# Shaping a nanobody against a helix-turn-helix protein

A tyrosine in a surface loop marks this site on the helix-turn-helix domain-containing protein of Psychrobacter piechaudii. Side chains from CDR1 and CDR3, two of the starting nanobody's binding loops, gather around it. All structures and binding effects described here are computed, not measured.

Target sequence: MPKKTPRNHKLTDHDFLQLSKTEGKARARIRLLMMHQLSQGHPIATVAENFGYNPRSVYTIRRKYWLHGITSVYDAAGRGRKSLLAEK

Starting nanobody: QVQLVESGGGLVQAGGSLRLSCAASGYTSSIFYAGWYRQAPGKERELVAGILLGRDTTYYADSVKGRFTISRDNAKNTVYLQMNSLKPEDTAVYYCAAIRRGRGSSVYWGQGTQVTVSS

Predicted structure:
Amino acid sequence: MPKKTPRNHKLTDHDFLQLSKTEGKARARIRLLMMHQLSQGHPIATVAENFGYNPRSVYTIRRKYWLHGITSVYDAAGRGRKSLLAEK
Amino acid sequence: QVQLVESGGGLVQAGGSLRLSCAASGYTSSIFYAGWYRQAPGKERELVAGILLGRDTTYYADSVKGRFTISRDNAKNTVYLQMNSLKPEDTAVYYCAAIRRGRGSSVYWGQGTQVTVSS
């Protein structure tokens, strides 16, 4: 089993619901709303069902947030230079 | 569009201090997050410190808590990283990131500044 993903960020570090209210891109807004439900304690399977996503996709979104924080929710501007963080 | 320029890197002895600056230009009034990230050779990039602009909520990687401080100066559109008690393992290229609100939010990155801590 690979090393456990470091949890550099807590789910309570950001007010995801508030951030979602001003987000115009559908993919980023959906990720923010998923993160909000996760921060409320909903299990991955429940969040996946609520948004029509498979649970692995929700797990991946949470893992990227744990590793890279809020930048993982949004797309990089343009094509990005060397991708030093995971894109989107 | 936002341009980010890091400065303040260099060579420093262990135990010393450096202050990094990230100056933002362009459409900066809608930036709501800034953060510092670093990547050492052979390692994945990692968060160092972040600040959510507005309430100025800050958070830090465990490896830098108590030694590094993120701050900002809105009048200068600049975010700082004060690095104290530097250790050789802090050696890395340090990158500034910012997220600008717009029709959709986007992440912008600087080119990086080298910090080298000698023992």

Residues are numbered sequentially along each chain, without an antibody numbering scheme. The tyrosine is target Y74, surrounded by binder F32, I99, S105 and V107. Each round makes substitutions in the parent sequence, the best nanobody so far, and is judged against it.

## Round 1

What does S106R do in CDR3? The substitution is predicted to be deleterious. Binder S106 rests against target A77, whereas the arginine variant cannot be placed reliably on the target. Target K25 lies nearby, so repulsion between positive charges is a plausible cause. Serine stays.

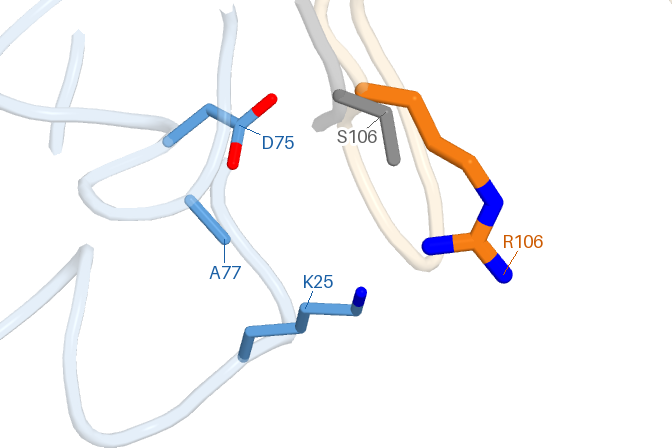
S106R beside target K25, D75 and A77, with the old side chain gray, the new one orange and target residues blue. Each close-up shows one of several predicted models, with close polar atoms joined by dashes; a bond that most other predictions lack is treated as absent in the text.

## Round 2

How does S106E fare alongside D56G in CDR2? The pair is predicted to be neutral and is not kept. Glutamate lies against target A77 as serine does, and binder position 56 makes no lasting contact in either form. Binder L52 loses its contact with target H14.

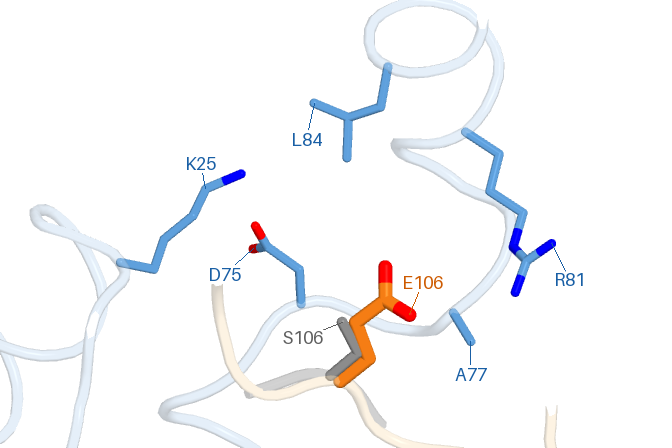
S106E near target K25, D75, A77 and R81.

## Round 3

What if S106E comes with L52Y in CDR2 and R103G in CDR3? The computed effect is neutral, so the parent sequence stands. Binder Y52 keeps the packing against target H14 and adds a hydrogen bond to it. However, binder position 103 loses its backbone hydrogen bond to target G24, and binder Y33 leaves target T71. Gains and losses may cancel.

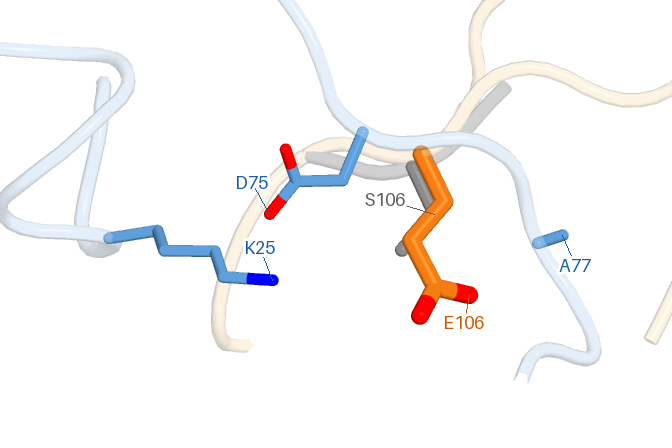
S106E with target K25, D75 and A77.

## Round 4

What follows from G104L in CDR3? Leucine is predicted to be neutral, and glycine stays. Binder G104 only grazes the target loop of E23, G24 and K25, while leucine settles against the last two. There seems to be room for an uncharged side chain, but little reward for it.

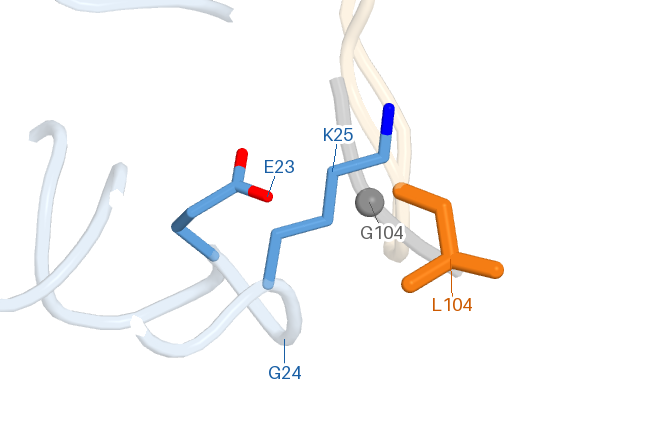
G104L beside target E23, G24 and K25.

## Round 5

How do R103G and S106E behave as a pair? Together they are computed to be unfavorable and are dropped. In the parent sequence, these positions contact target G24 and A77, but the variant has no dependable bound arrangement. Round 3 differs only by including L52Y, which suggests that the tyrosine helps in this background.

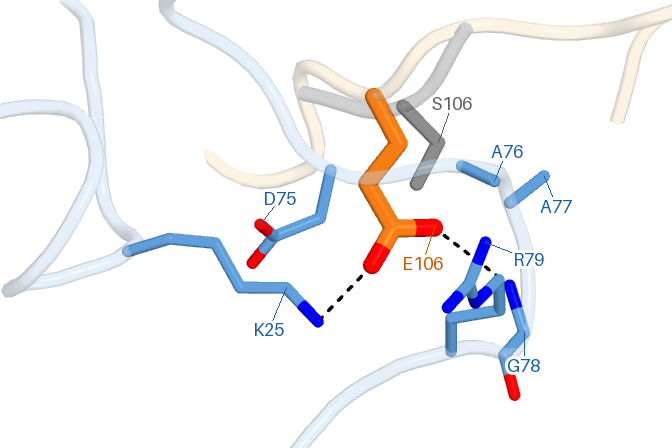
S106E with target K25 and the stretch from D75 to R79.

## Round 6

What comes of A97N, G102S and R103G, all in CDR3? The set is predicted to be beneficial and gives a new parent sequence. Binder A97 has no steady partner, whereas the asparagine amide forms a hydrogen bond with target T71, a polar residue on a helix. Binder position 102 stays clear of the target. Binder G103 retains the bond to target G24, which runs between backbones and needs no side chain.

Elsewhere, binder V107 gains packing against target D75, while binder Y33 and I99 lose theirs against target T71. The new hydrogen bond may contribute, but no substitution is isolated.

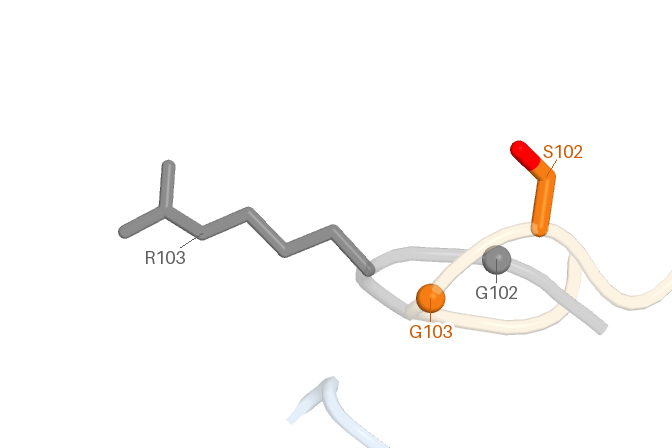
R103G and G102S, with no target residue near enough to draw.

## Round 7

What is the effect of G104R? It is predicted to be strongly deleterious, and glycine remains. Where binder G104 brushes target E23, G24 and K25, the arginine variant yields no trustworthy complex. Leucine is tolerated in round 4, so having a side chain is probably not the problem. Arginine's length, or its charge near target K25, may be.

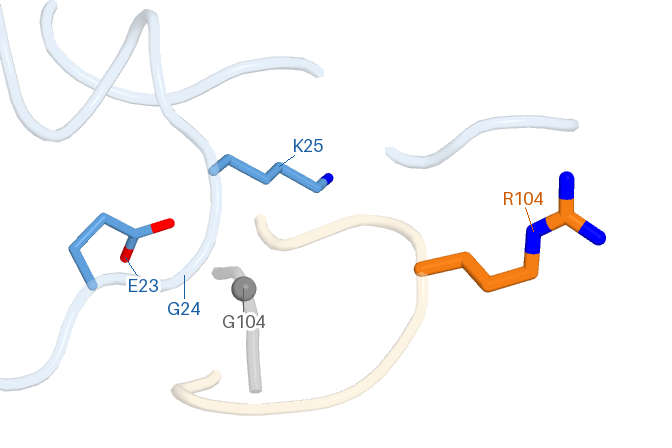
G104R laid onto the parent sequence's pose, beside target E23, G24 and K25.

## Round 8

Does removing a hydroxyl from CDR1 with Y27F matter? Here the change is computed to be neutral and is set aside. Neither ring makes steady contact with the target.

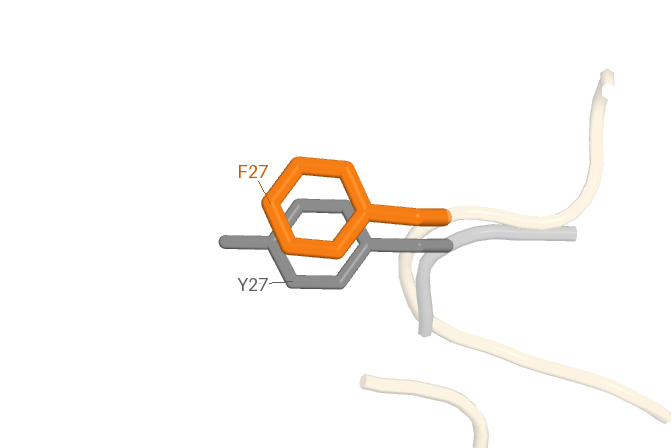
Y27F, with no target residue close enough to show.

## Round 9

How do S30G in CDR1, L52Y and S106E fare together? The prediction is neutral, leaving the parent sequence unchanged. Binder Y52 again adds a hydrogen bond to target H14. Binder S106 now has a hydrogen bond to target K25, which glutamate turns into a salt bridge. Binder position 30 stays out of contact, and binder I99 loses its packing against target I70. Attractive new contacts do not guarantee a predicted gain.

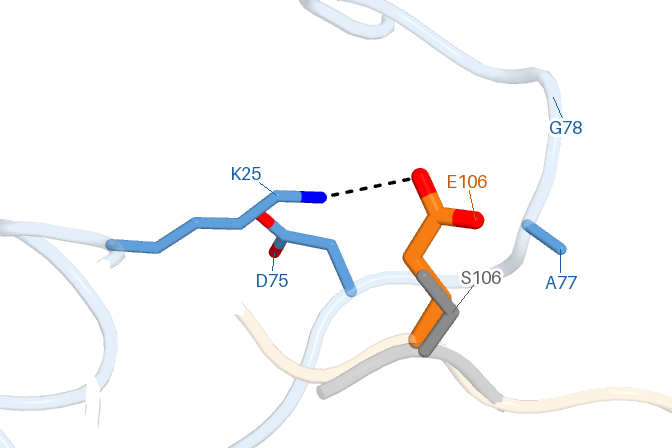
S106E near target K25, D75, A77 and G78.

## Round 10

What if D56G accompanies L52Y and S106E instead? This combination is computed to be favorable, and all three enter the parent sequence. Binder Y52 offers target H14 both packing and a hydrogen bond that leucine's side chain cannot make, while binder E106 pairs its negative charge with target K25. Binder Y33 also reaches target H14, and binder R45 gains a backbone hydrogen bond to target H68. Contacts from binder I99 to target I70 and from binder S105 to target K25 are lost.

Neither position 30 nor position 56 of the binder holds the target, so their contacts do not explain the difference from round 9.

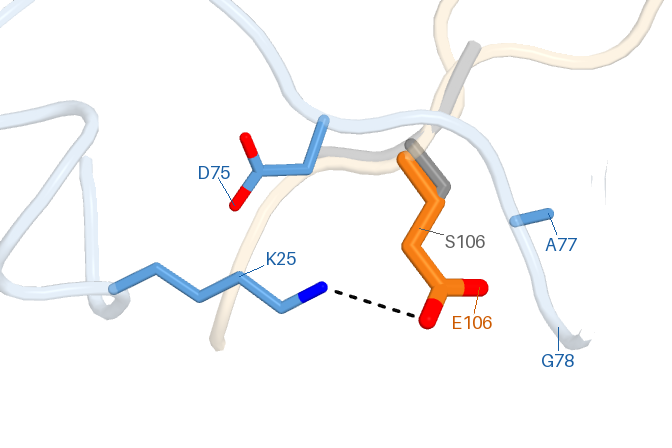
S106E alongside target K25, D75, A77 and G78.

## Round 11

What happens with the reversal Y52L plus G104D? The result is predicted to be strongly deleterious, and neither is kept. Leucine gives up the hydrogen bond to target H14, and aspartate puts a negative charge close to target E23, which glycine only skims. The nanobody shifts, and binder R45, R101 and E106 lose contacts with target H68, T22 and A77 respectively, although binder I99 regains target T71. Repulsion is a likely contributor, but it cannot be separated from the loss of tyrosine.

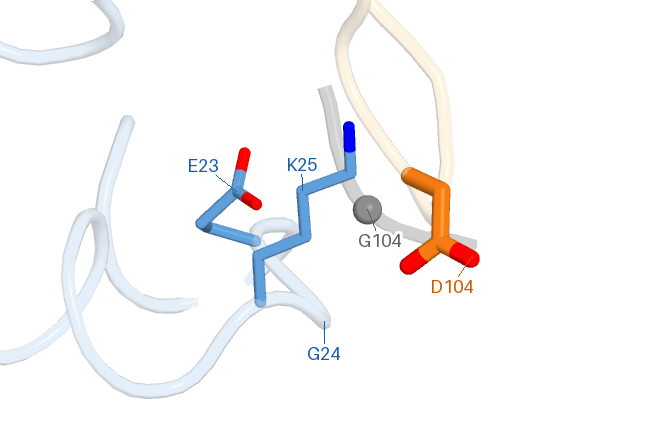
G104D beside target E23, G24 and K25.

## Round 12

What does Y27F do in the present parent sequence? This time it is predicted to be beneficial and is carried forward. Neither residue has a steady target partner, so the contacts explain neither the gain nor the contrast with round 8.

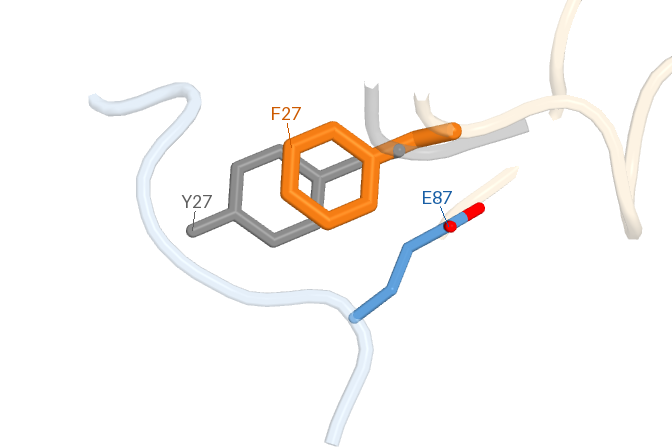
Y27F with target E87.

## Round 13

How does N97M fare? Methionine is computed to be unfavorable, so asparagine stays. Packing replaces the hydrogen bond to target T71. Binder Y37 moves its packing from target H68 to T71, and binder F32 leaves target Y74. The longer side chain may fit this spot poorly and disturb its neighbors.

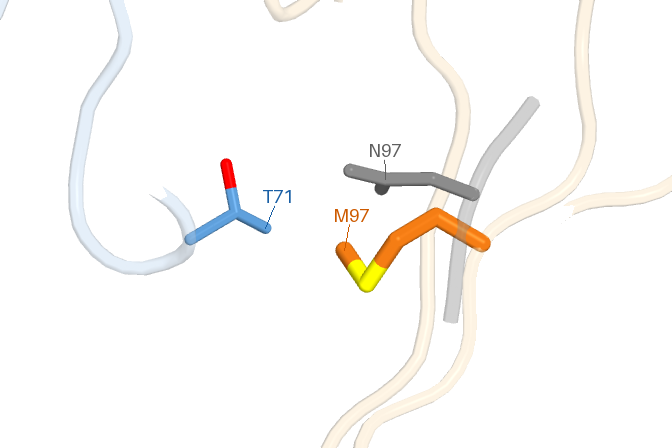
N97M beside target T71.

## Round 14

What results from F27Y with S30G? The pair is predicted to be neutral, and the parent sequence keeps F27 and S30. Neither position engages the target before or after. Undoing round 12 carries no clear cost in this company, which cautions against a firm rule for position 27.

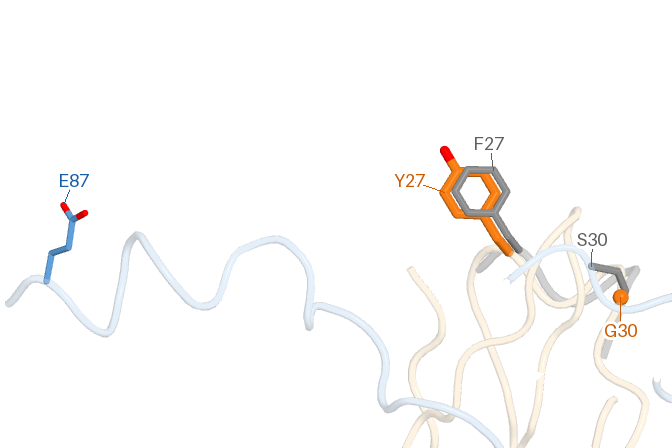
F27Y and S30G with target E87.

## Round 15

What about Y33W in CDR1 together with N97T? The pair is predicted to be beneficial, and both are adopted. Binder Y33 lies against target H14 and I70, whereas the broader tryptophan ring covers I70 and T71 on the target helix. Binder T97 only brushes target T71, so asparagine's hydrogen bond appears dispensable here.

Binder I99 regains target I70, and binder Y37 moves its packing from target H68 to T71. Binder Y59 trades packing against target H14 for a hydrogen bond to the backbone of target N8, and binder F32 leaves target Y74. Better coverage of the helix may explain the gain, though neither substitution is tested alone. The F32 and Y37 changes also occur in round 13, so they cannot by themselves account for either outcome.

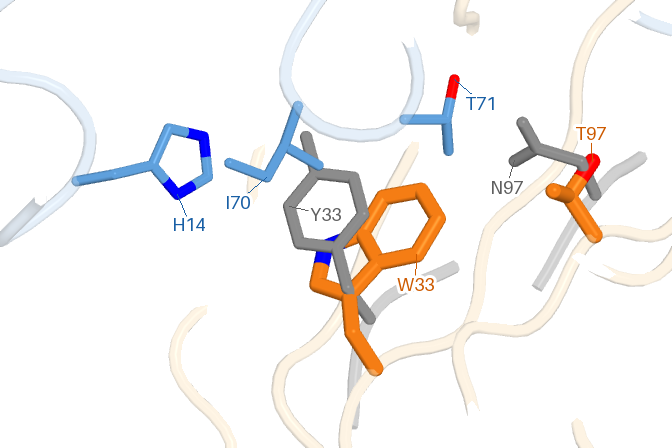
Y33W and N97T with target H14, I70 and T71.

## Round 16

What do F32N, Y59R and V107T, one in each CDR, do together? They are computed to be strongly unfavorable and are discarded. In the parent sequence, binder F32 only skims target L19 and Y74, binder Y59 holds target N8 and H9, and binder V107 sits against target T71 and Y74. The variant has no reliable placement. Making valine's snug position polar, or losing the ring at 59, could be responsible, but the effects are not separated.

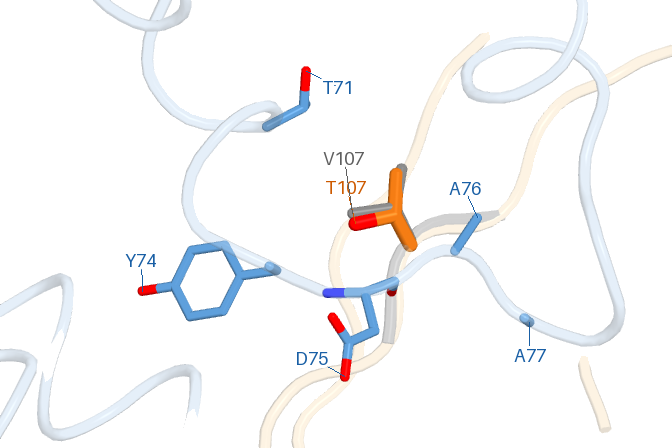
V107T laid onto the parent sequence's pose, near target T71, Y74, D75 and A77.

## Round 17

How does CDR3 respond to S105N, E106L and Y108W? The set is predicted to be strongly deleterious, and the parent sequence stands. Binder position 105 loses its hydrogen bonds to target E23 and its packing against target Y74. Binder L106 lies against target E23, K25 and Y74 but cannot form the salt bridge, and binder position 108 leaves target A77.

The nanobody shifts. Although binder F32 regains target Y74, the backbone bonds from binder G103 to target G24 and from binder V107 to target D75 and A77 all disappear. The original side chains probably help align the loop for those bonds.

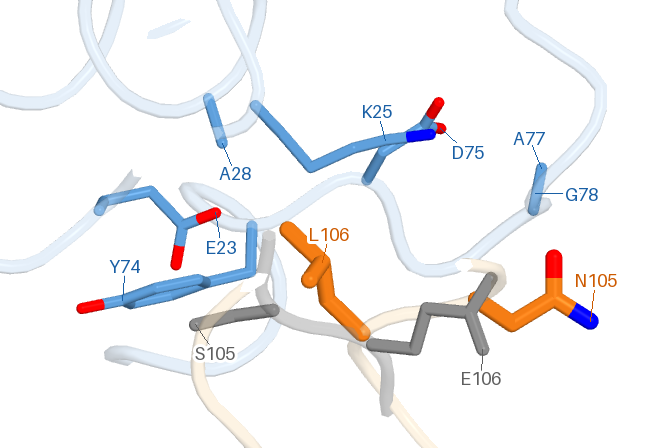
E106L and S105N near target E23, K25, Y74 and A77.

## The resulting design

The best design is the one from round 15, computed to be far more favorable than the start, with a confidently predicted interface. It carries Y27F, Y33W, L52Y, D56G, A97T, G102S, R103G and S106E.

Final nanobody: QVQLVESGGGLVQAGGSLRLSCAASGFTSSIFWAGWYRQAPGKERELVAGIYLGRGTTYYADSVKGRFTISRDNAKNTVYLQMNSLKPEDTAVYYCTAIRRSGGSEVYWGQGTQVTVSS

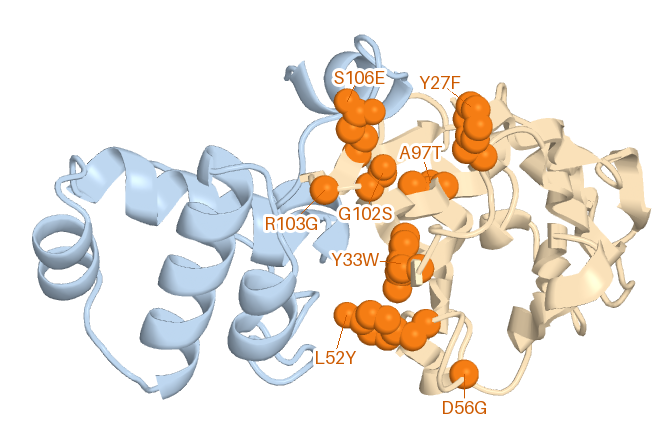
The whole final complex, with the target pale blue, the binder pale orange and side chains that differ from the start as orange spheres.

## What this target wants

The predictions favor nonpolar and aromatic cover for target I70, T71 and Y74, supplied by binder W33, Y37, I99 and V107, with a compact residue at binder position 97. Beside this patch, they favor tyrosines that both pack and form hydrogen bonds: binder Y52 at target H14, and binder Y59 at target N8 and H9.

They also favor a CDR3 whose backbone pairs with target G24 through position 103 and with target D75 and A77 through position 107. Along it, the small polar S105 meets target E23, the acidic E106 meets target K25, and Y108 rests on target A77. Most gains come from combinations, so these preferences depend on context.

The predictions argue against arginine at binder position 104 or 106, methionine at 97 and probably aspartate at 104. They also disfavor making positions 32, 59 and 107 more polar together, or replacing 105, 106 and 108 together with asparagine, leucine and tryptophan.